Engineer: The target is Cyclin-dependent kinase 2-interacting protein from Clastoptera arizonana.

Target sequence: MNSKDKSTPIGNISNNTSRFSPVSVQESPVKKSVNLTGNVRQVRDCVADLFNLIQEWNSLHLIGCTMLRSISDLKLPSLNDTKVDGGSCYTQPLQLLCNQLDSTCSKLKEIFQKMEIVLKNLSGITKLEQFQNVSKILFLTWQTSQFEKTCQDIVAAYLTELNLKMYVKSNVAHCTTKASLMFHVASWVHQPYIEEYISFKLETMLKETGHR

Starting minibinder: DDDDDDDDDFDLQLLAGLTEADIEYLREVLLPLVKRMQKRYEAKKNGDDDDDDEDLDIFEEIGVSPEDLLERLESKLKQLEKVKKKLKKKKKK

In silico complex, binder last:
Amino acid sequence: MNSKDKSTPIGNISNNTSRFSPVSVQESPVKKSVNLTGNVRQVRDCVADLFNLIQEWNSLHLIGCTMLRSISDLKLPSLNDTKVDGGSCYTQPLQLLCNQLDSTCSKLKEIFQKMEIVLKNLSGITKLEQFQNVSKILFLTWQTSQFEKTCQDIVAAYLTELNLKMYVKSNVAHCTTKASLMFHVASWVHQPYIEEYISFKLETMLKETGHR
Amino acid sequence: DDDDDDDDDFDLQLLAGLTEADIEYLREVLLPLVKRMQKRYEAKKNGDDDDDDEDLDIFEEIGVSPEDLLERLESKLKQLEKVKKKLKKKKKK
């Protein structure tokens, strides 16, 4: 006859270990692991997103460089001939290139807006950590607020550069001198507000998060 | 064969969007252009000058001085020359 006595619980000593193990593991390490892993993962994802957005910006920037070279090639002959009646001739090929440059600028603006979202997400993580009164280094040497500040510096530089590119897009076809045309082209091509220190800041973020 | 040299120069020019001759032209004309833009900006501030100069709108729109923009462009051109020298050195191998 099956004995359902208390002697069966003695054989369940491993069950006591199993009950202890699942409950103890879920409450302590899972809860802590999810919170710390969640914030660390979110910061790492933000840094990866920022890097990828900058790569998309660089691709669009180069497309714009090609368009500006073509615009320059179309305009230079008429600018060298000062006796051309009607001044700046806004031809169909020039209009097409300007429309393409405008489309490229719209895409650059979308990329910048996504950079702003990354910054907003980092700001949210920083505020959560300040509310929890946790100000500790979660990465190699950085706190989350250092990622936010660095991202803010990067976003500010890209905003100024975006505004410069938008200005070039709106005005390059209307240039009446060779000097003005080349100034607009150079201002796009050389990205004067995305300086070498921006690349250094981005690489530091990648190293701190383990992407490098 | 100079095809590798042309390819490297083409890649550098594609990244910069300008030829080497264009870069040298900008260096020769950029300073007078900036000085003219500064003079018009100062005159507009005082209410004396022409009203539809598009170059003045860039300084108002992005909040930077003509000297600052020129210095940044000159710095970028110097960086480009360093990259070009490194590429020429690798071609000798």

Analyst: All structures and effects discussed here come from computation, not from experiment.

Engineer: What do D7A, L18F and D57K do to the starting binder?

Analyst: Computed binding goes up sharply. The start has no reliable placement on the target, but now the binder's loop residue Phe18 rests against target Val189 and His190, which suit a broad nonpolar ring. Binder Ala7, also in a loop, makes no lasting contact, and Lys57 in helix 3 only grazes target Tyr167. The credit cannot be divided, and all three carry forward as the running best.

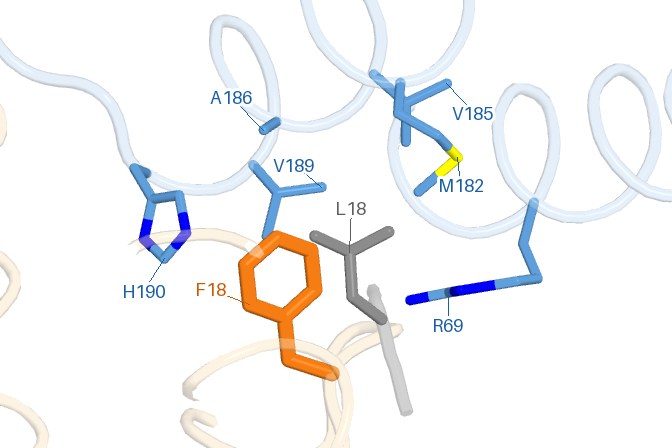
L18F is shown with the old side chain gray, the new one orange and target residues, including Val189 and His190, blue. These views use one predicted model apiece and draw its polar contacts as dashes; the text counts only contacts that most of the models share.

Engineer: What about adding D22W in helix 2 and Q79L in helix 4?

Analyst: They are expected to enhance affinity, and both stay. Binder position 22 trades a salt bridge with target Arg69 for packing against Ala186, Val189 and His190, a largely nonpolar patch that plausibly suits tryptophan. Binder Leu79 lies against target Glu196, as the glutamine did. The binder shifts, and its Phe18 loses its contacts.

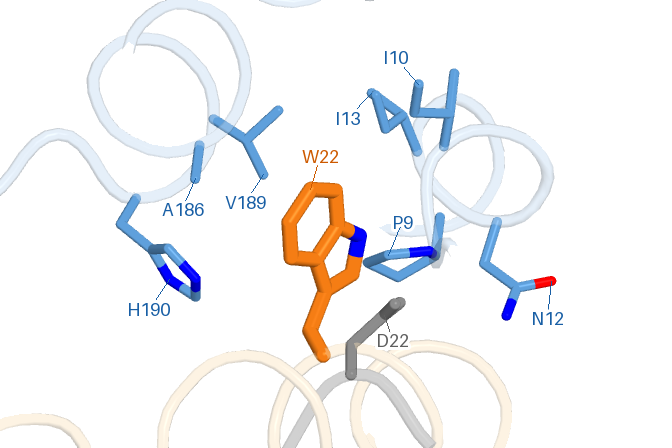
D22W is shown near target Ala186, Val189 and His190, with the old binder laid onto the new pose.

Engineer: And L15Y, in helix 1?

Analyst: Computed binding goes up, making this the running best. The leucine had no stable contact, and the tyrosine only brushes target Ile194, so the benefit may come from the accompanying shift in pose. Binder Phe10 reaches target Ser199 and binder Phe18 regains target Val189, although binder Asp11 ends up near the similarly charged target Glu196.

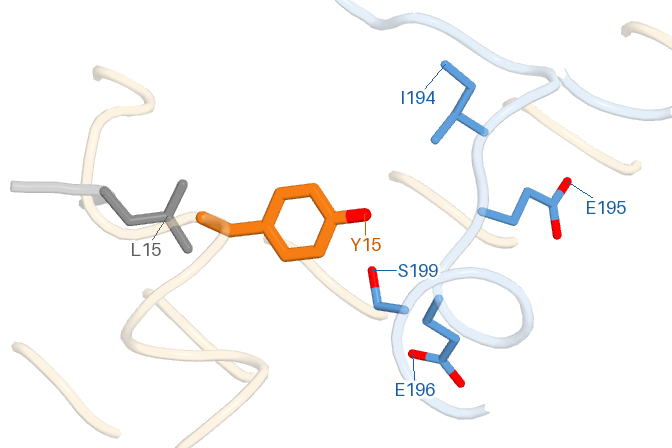
L15Y is shown near target Ile194, Glu196 and Ser199, with the old binder laid onto the new pose.

Engineer: How does D55E in helix 3 fare?

Analyst: Predicted affinity is about the same, so the running best stands. The aspartate only skims target Ser180, and the longer glutamate keeps the charge without finding a steady partner.

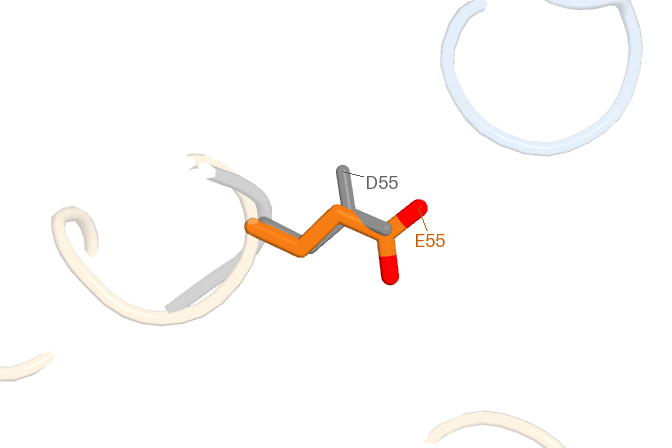
D55E is shown with the old binder laid onto the new pose and no target residue close enough to draw.

Engineer: What happens with I58F in helix 3 and L80V in helix 4?

Analyst: Computed binding goes down steeply, and neither is kept. Binder Phe58 retains the isoleucine's contacts with target Tyr167 and Phe183 and adds Leu164, while binder position 80 loses a faint touch on target His190. The pose moves, separating binder Phe18 from that histidine. The ring at 58 may be too bulky, though this design does not isolate it.

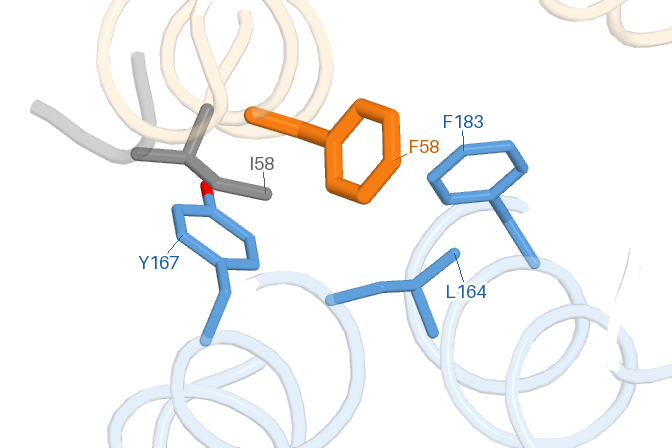
I58F is shown with target Leu164, Tyr167 and Phe183.

Engineer: Take L30E, E54Y and L79K, in helices 2, 3 and 4.

Analyst: The set is expected to reduce affinity and is dropped. Binder Leu30 sat against target Phe183 and Ala186, whereas glutamate hydrogen-bonds to target His190 instead. Binder position 54 swaps a light touch on target Tyr167 for packing and a hydrogen bond with Asn171, and binder Lys79 still meets target Glu196. Losing the leucine's nonpolar packing is a plausible cost.

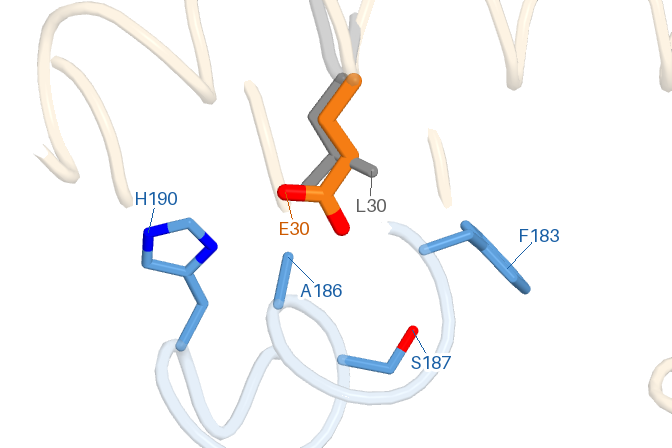
L30E is shown with target Phe183, Ala186, Ser187 and His190.

Engineer: What does R36M in helix 2 do?

Analyst: It leaves computed binding essentially unchanged and is not adopted. Neither side chain holds a contact with the target, which probably explains why removing the charge matters so little.

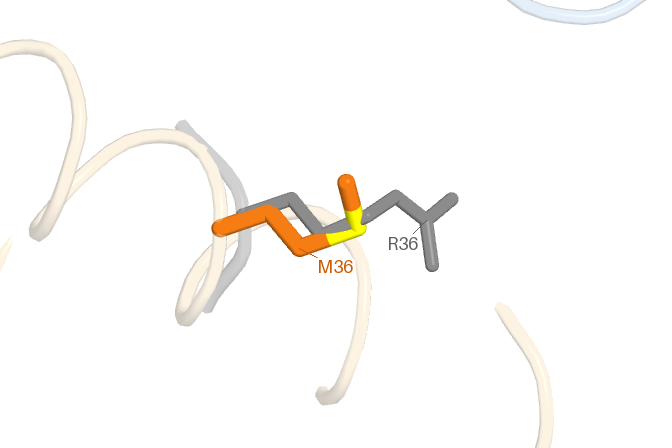
R36M is shown with no target residue close enough to draw.

Engineer: How about F18L in the loop, I58A in helix 3 and R72F in helix 4?

Analyst: Computed binding falls a long way, so the running best stays. No dependable pose remains. Previously, binder Phe18 met target Val189 and His190, and binder Ile58 met target Tyr167 and Phe183. Binder Arg72 lay along target Pro192 and Tyr193 and formed a salt bridge with Glu195. Shrinking either nonpolar side chain or removing that charge could contribute.

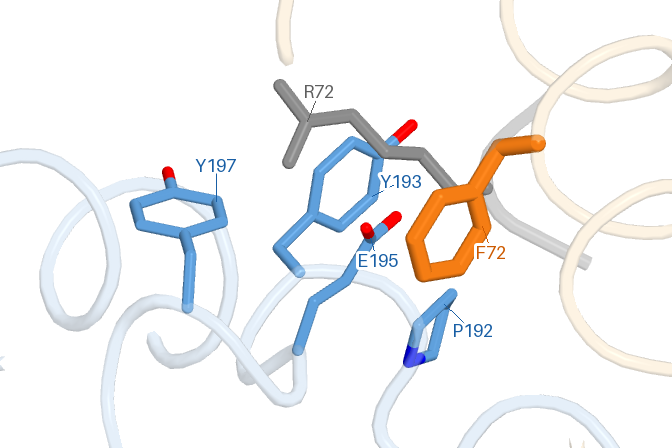
R72F is shown near target Pro192, Tyr193 and Glu195, with the variant laid onto the earlier pose.

Engineer: And L69K alone, in helix 4?

Analyst: It is expected to reduce affinity greatly and is discarded. Binder Leu69 nestles against target Phe183, Pro192 and Tyr193, and with lysine the binder has no convincing placement. Burying a charge among those rings is probably too costly.

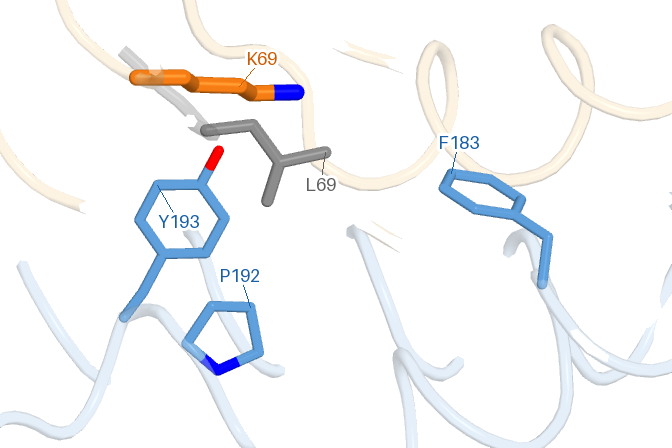
L69K is shown near target Phe183, Pro192 and Tyr193, with the variant laid onto the earlier pose.

Engineer: What if L69H is paired with I58F?

Analyst: Computed binding goes far down, and the pair is set aside. Binder His69 keeps the leucine's partners and adds a hydrogen bond to target Tyr193, while binder Phe58 additionally reaches target Leu164 and Ser187. But the pose shifts, and the binder's Phe10 and Phe18 lose contacts. Extra local contacts apparently need not mean a better overall fit.

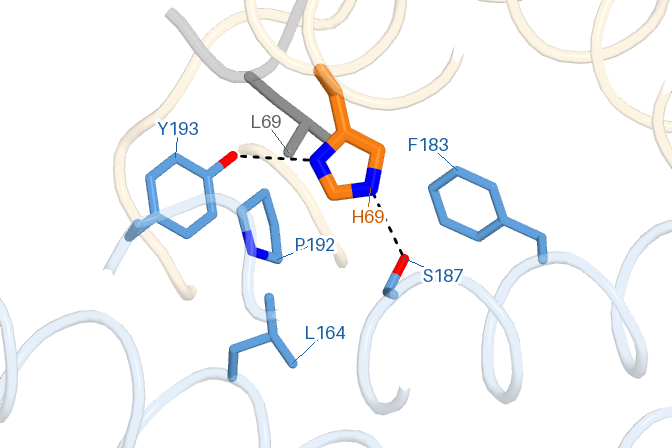
L69H is shown with target Leu164, Phe183, Ser187, Pro192 and Tyr193.

Engineer: What comes of L80H in helix 4?

Analyst: Predicted affinity holds roughly level, so the leucine stays. Either side chain only grazes target His190, suggesting a peripheral position. Binder Lys76 gains a contact with target Pro192, without evident benefit.

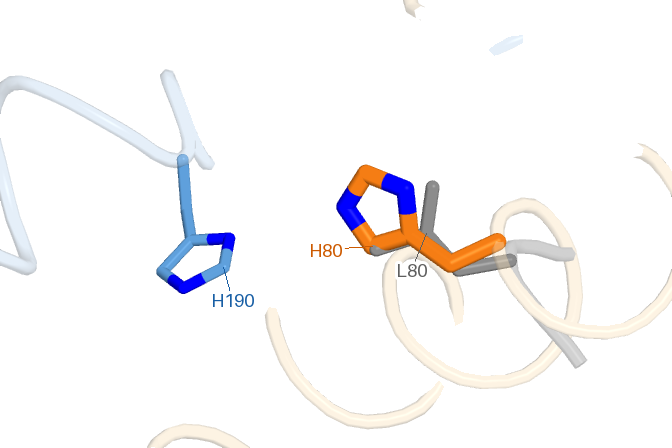
L80H is shown with target His190.

Engineer: Consider D11S in helix 1 with L26G in helix 2.

Analyst: Computed binding goes down, and neither carries forward. Serine removes the like-charge pairing of binder Asp11 with target Glu196, which ought to help. However, glycine gives up the packing of binder Leu26 on target His190, and binder Phe18 loses that partner too. Glycine may also loosen the helix.

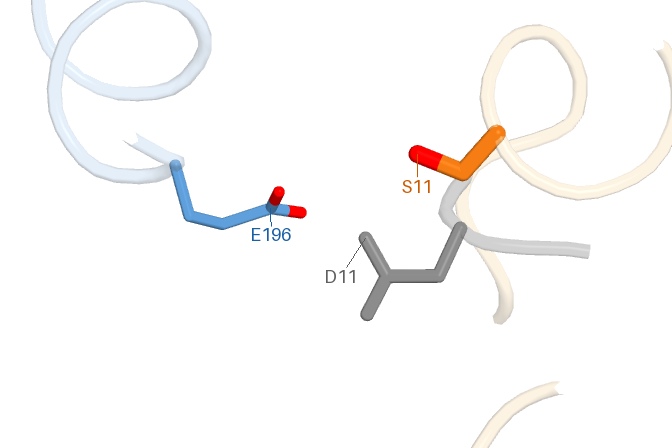
D11S is shown near target Glu196, with the old binder laid onto the new pose.

Engineer: And I62K, in helix 3?

Analyst: A large loss of affinity is predicted, so the isoleucine remains. It sits against target Asn163 and Leu164, while the lysine design finds no reliable pose. This spot seems to need a nonpolar side chain.

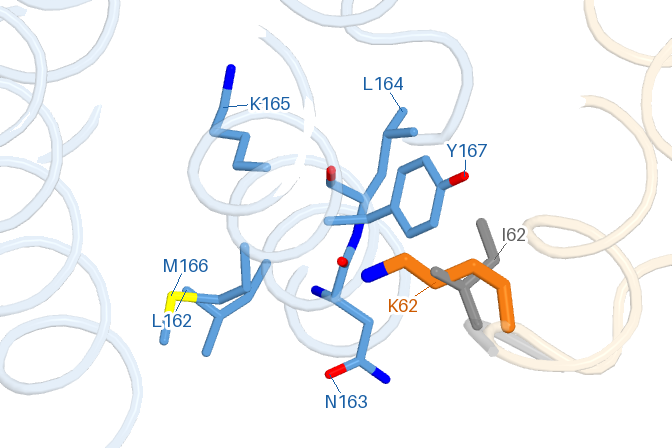
I62K is shown near target Asn163, Leu164 and Tyr167, with the variant laid onto the earlier pose.

Engineer: What about F10N and Y15L in helix 1, plus Y25F in helix 2?

Analyst: Computed binding drops heavily, and none is kept. Binder position 10 loses target Ser199, and position 15 loses its light touch on target Ile194. Binder Phe25 meets target Met182 and Ala186 just as tyrosine did, but the pose shifts and binder Phe18 disengages. Since Y15L undoes an earlier gain, helix 1 is a reasonable suspect.

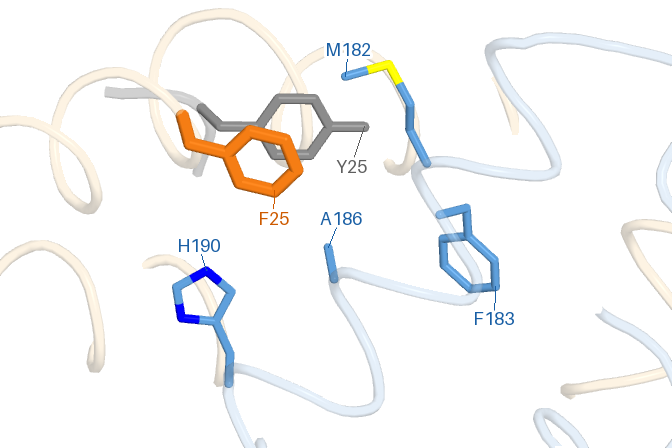
Y25F is shown with target Met182, Phe183, Ala186 and His190.

Engineer: How do F18I in the loop, L26N in helix 2 and L79K in helix 4 fare together?

Analyst: They are expected to enhance affinity, and this design becomes the running best. Binder Asn26 replaces packing on target His190 with a hydrogen bond, and binder Lys79 adds a salt bridge to target Glu196. Binder Ile18 only brushes target Val189, but the pose shifts and binder Phe10 moves from target Ser199 to Asn58, His61 and Leu62. L79K also appeared in a losing design, without the salt bridge, so its value may depend on context.

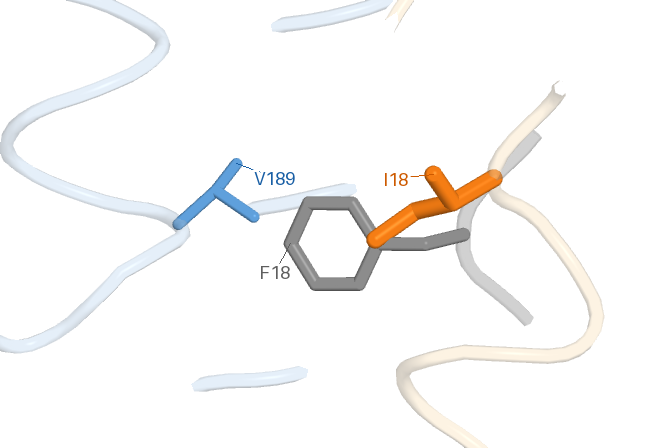
F18I is shown near target Val189, with the old binder laid onto the new pose.

Engineer: From there, what does W22F in helix 2 do?

Analyst: Computed binding goes down, so tryptophan stays. Phenylalanine keeps target Ala186 and Val189 and picks up Met182, but loses His190. The larger ring system seems to span this patch better.

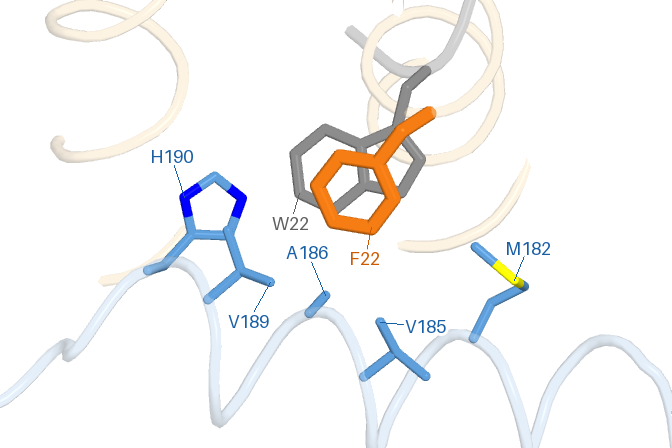
W22F is shown with target Met182, Ala186, Val189 and His190.

Engineer: And P32K in helix 2, with D55E and I58F in helix 3?

Analyst: This design is expected to reduce affinity markedly and is dropped. Binder position 32 has no steady contact either way, and binder Glu55 turns a faint touch on target Ser180 into a hydrogen bond. Binder position 58 loses target Phe183, which binder Phe59 now meets, and helix 1 loses contacts with target Asn58, His61 and Leu62. I58F is again suspect, though replacing a proline could also alter the backbone.

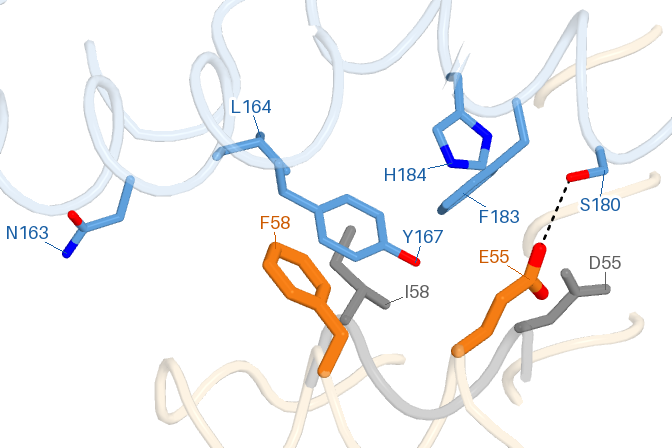
I58F and D55E are shown with target Leu164, Tyr167, Ser180 and Phe183.

Engineer: What about the loop substitution D6A with I58F and L69H on this running best?

Analyst: Computed binding goes down sharply, and none is retained. Binder position 6 has no lasting contact before or after. Binder Phe58 adds target His184, while binder His69 leaves target Phe183 and Pro192, meets Leu164 and hydrogen-bonds to Ser187 and Tyr193. The binder's Phe10, Gln13 and Trp22 all lose some packing, which the new polar bonds apparently cannot offset.

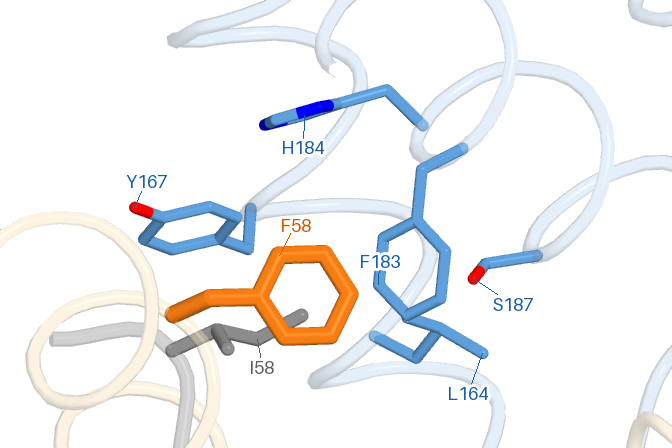
I58F is shown with target Leu164, Tyr167, Phe183, His184 and Ser187.

Engineer: Which design is best overall?

Analyst: The one carrying D7A, L15Y, L18I, D22W, L26N, D57K and Q79K relative to the start. Its computed binding is far stronger, and its interface is confidently predicted.

Its sequence: DDDDDDADDFDLQLYAGITEAWIEYNREVLLPLVKRMQKRYEAKKNGDDDDDDEDLKIFEEIGVSPEDLLERLESKLKKLEKVKKKLKKKKKK

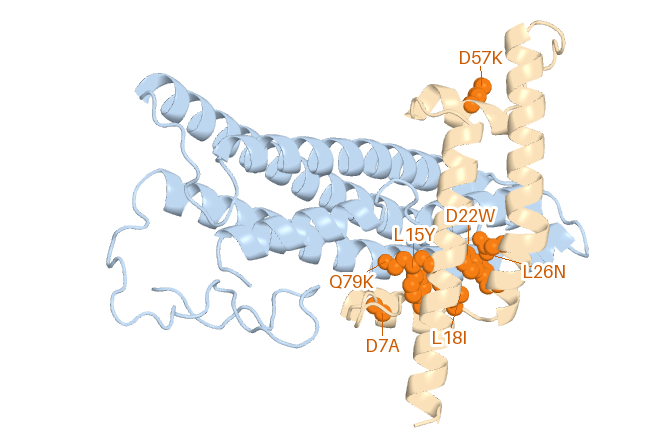
The final complex is shown with the target pale blue, the binder pale orange and side chains that differ from the start as orange spheres.

Engineer: So what does this target want from a binder?

Analyst: The predictions favor aliphatic side chains on the target surface around Leu164, Tyr167, Phe183, Pro192 and Tyr193, supplied by binder Leu30, Ile58, Ile62 and Leu69. They also favor tryptophan over phenylalanine at binder position 22, against target Ala186, Val189 and His190.

Around that core, the preferred model pairs binder Asn26 with target His190, binder Arg72 with target Glu195, and binder Lys79 with target Glu196. Binder Lys76 hydrogen-bonds to the target backbone at Gln191 and Ile194, and binder Phe10, Gln13 and Leu14 cover target Leu62. None of these is tested alone, whereas tyrosine at binder position 15 helps by itself, perhaps indirectly.

The predictions argue against lysine at binder positions 62 and 69. Every design with phenylalanine at 58 or histidine at 69 also fares far worse, though always alongside other substitutions. The single changes at binder positions 36, 55 and 80, which hardly reach the target, make little predicted difference.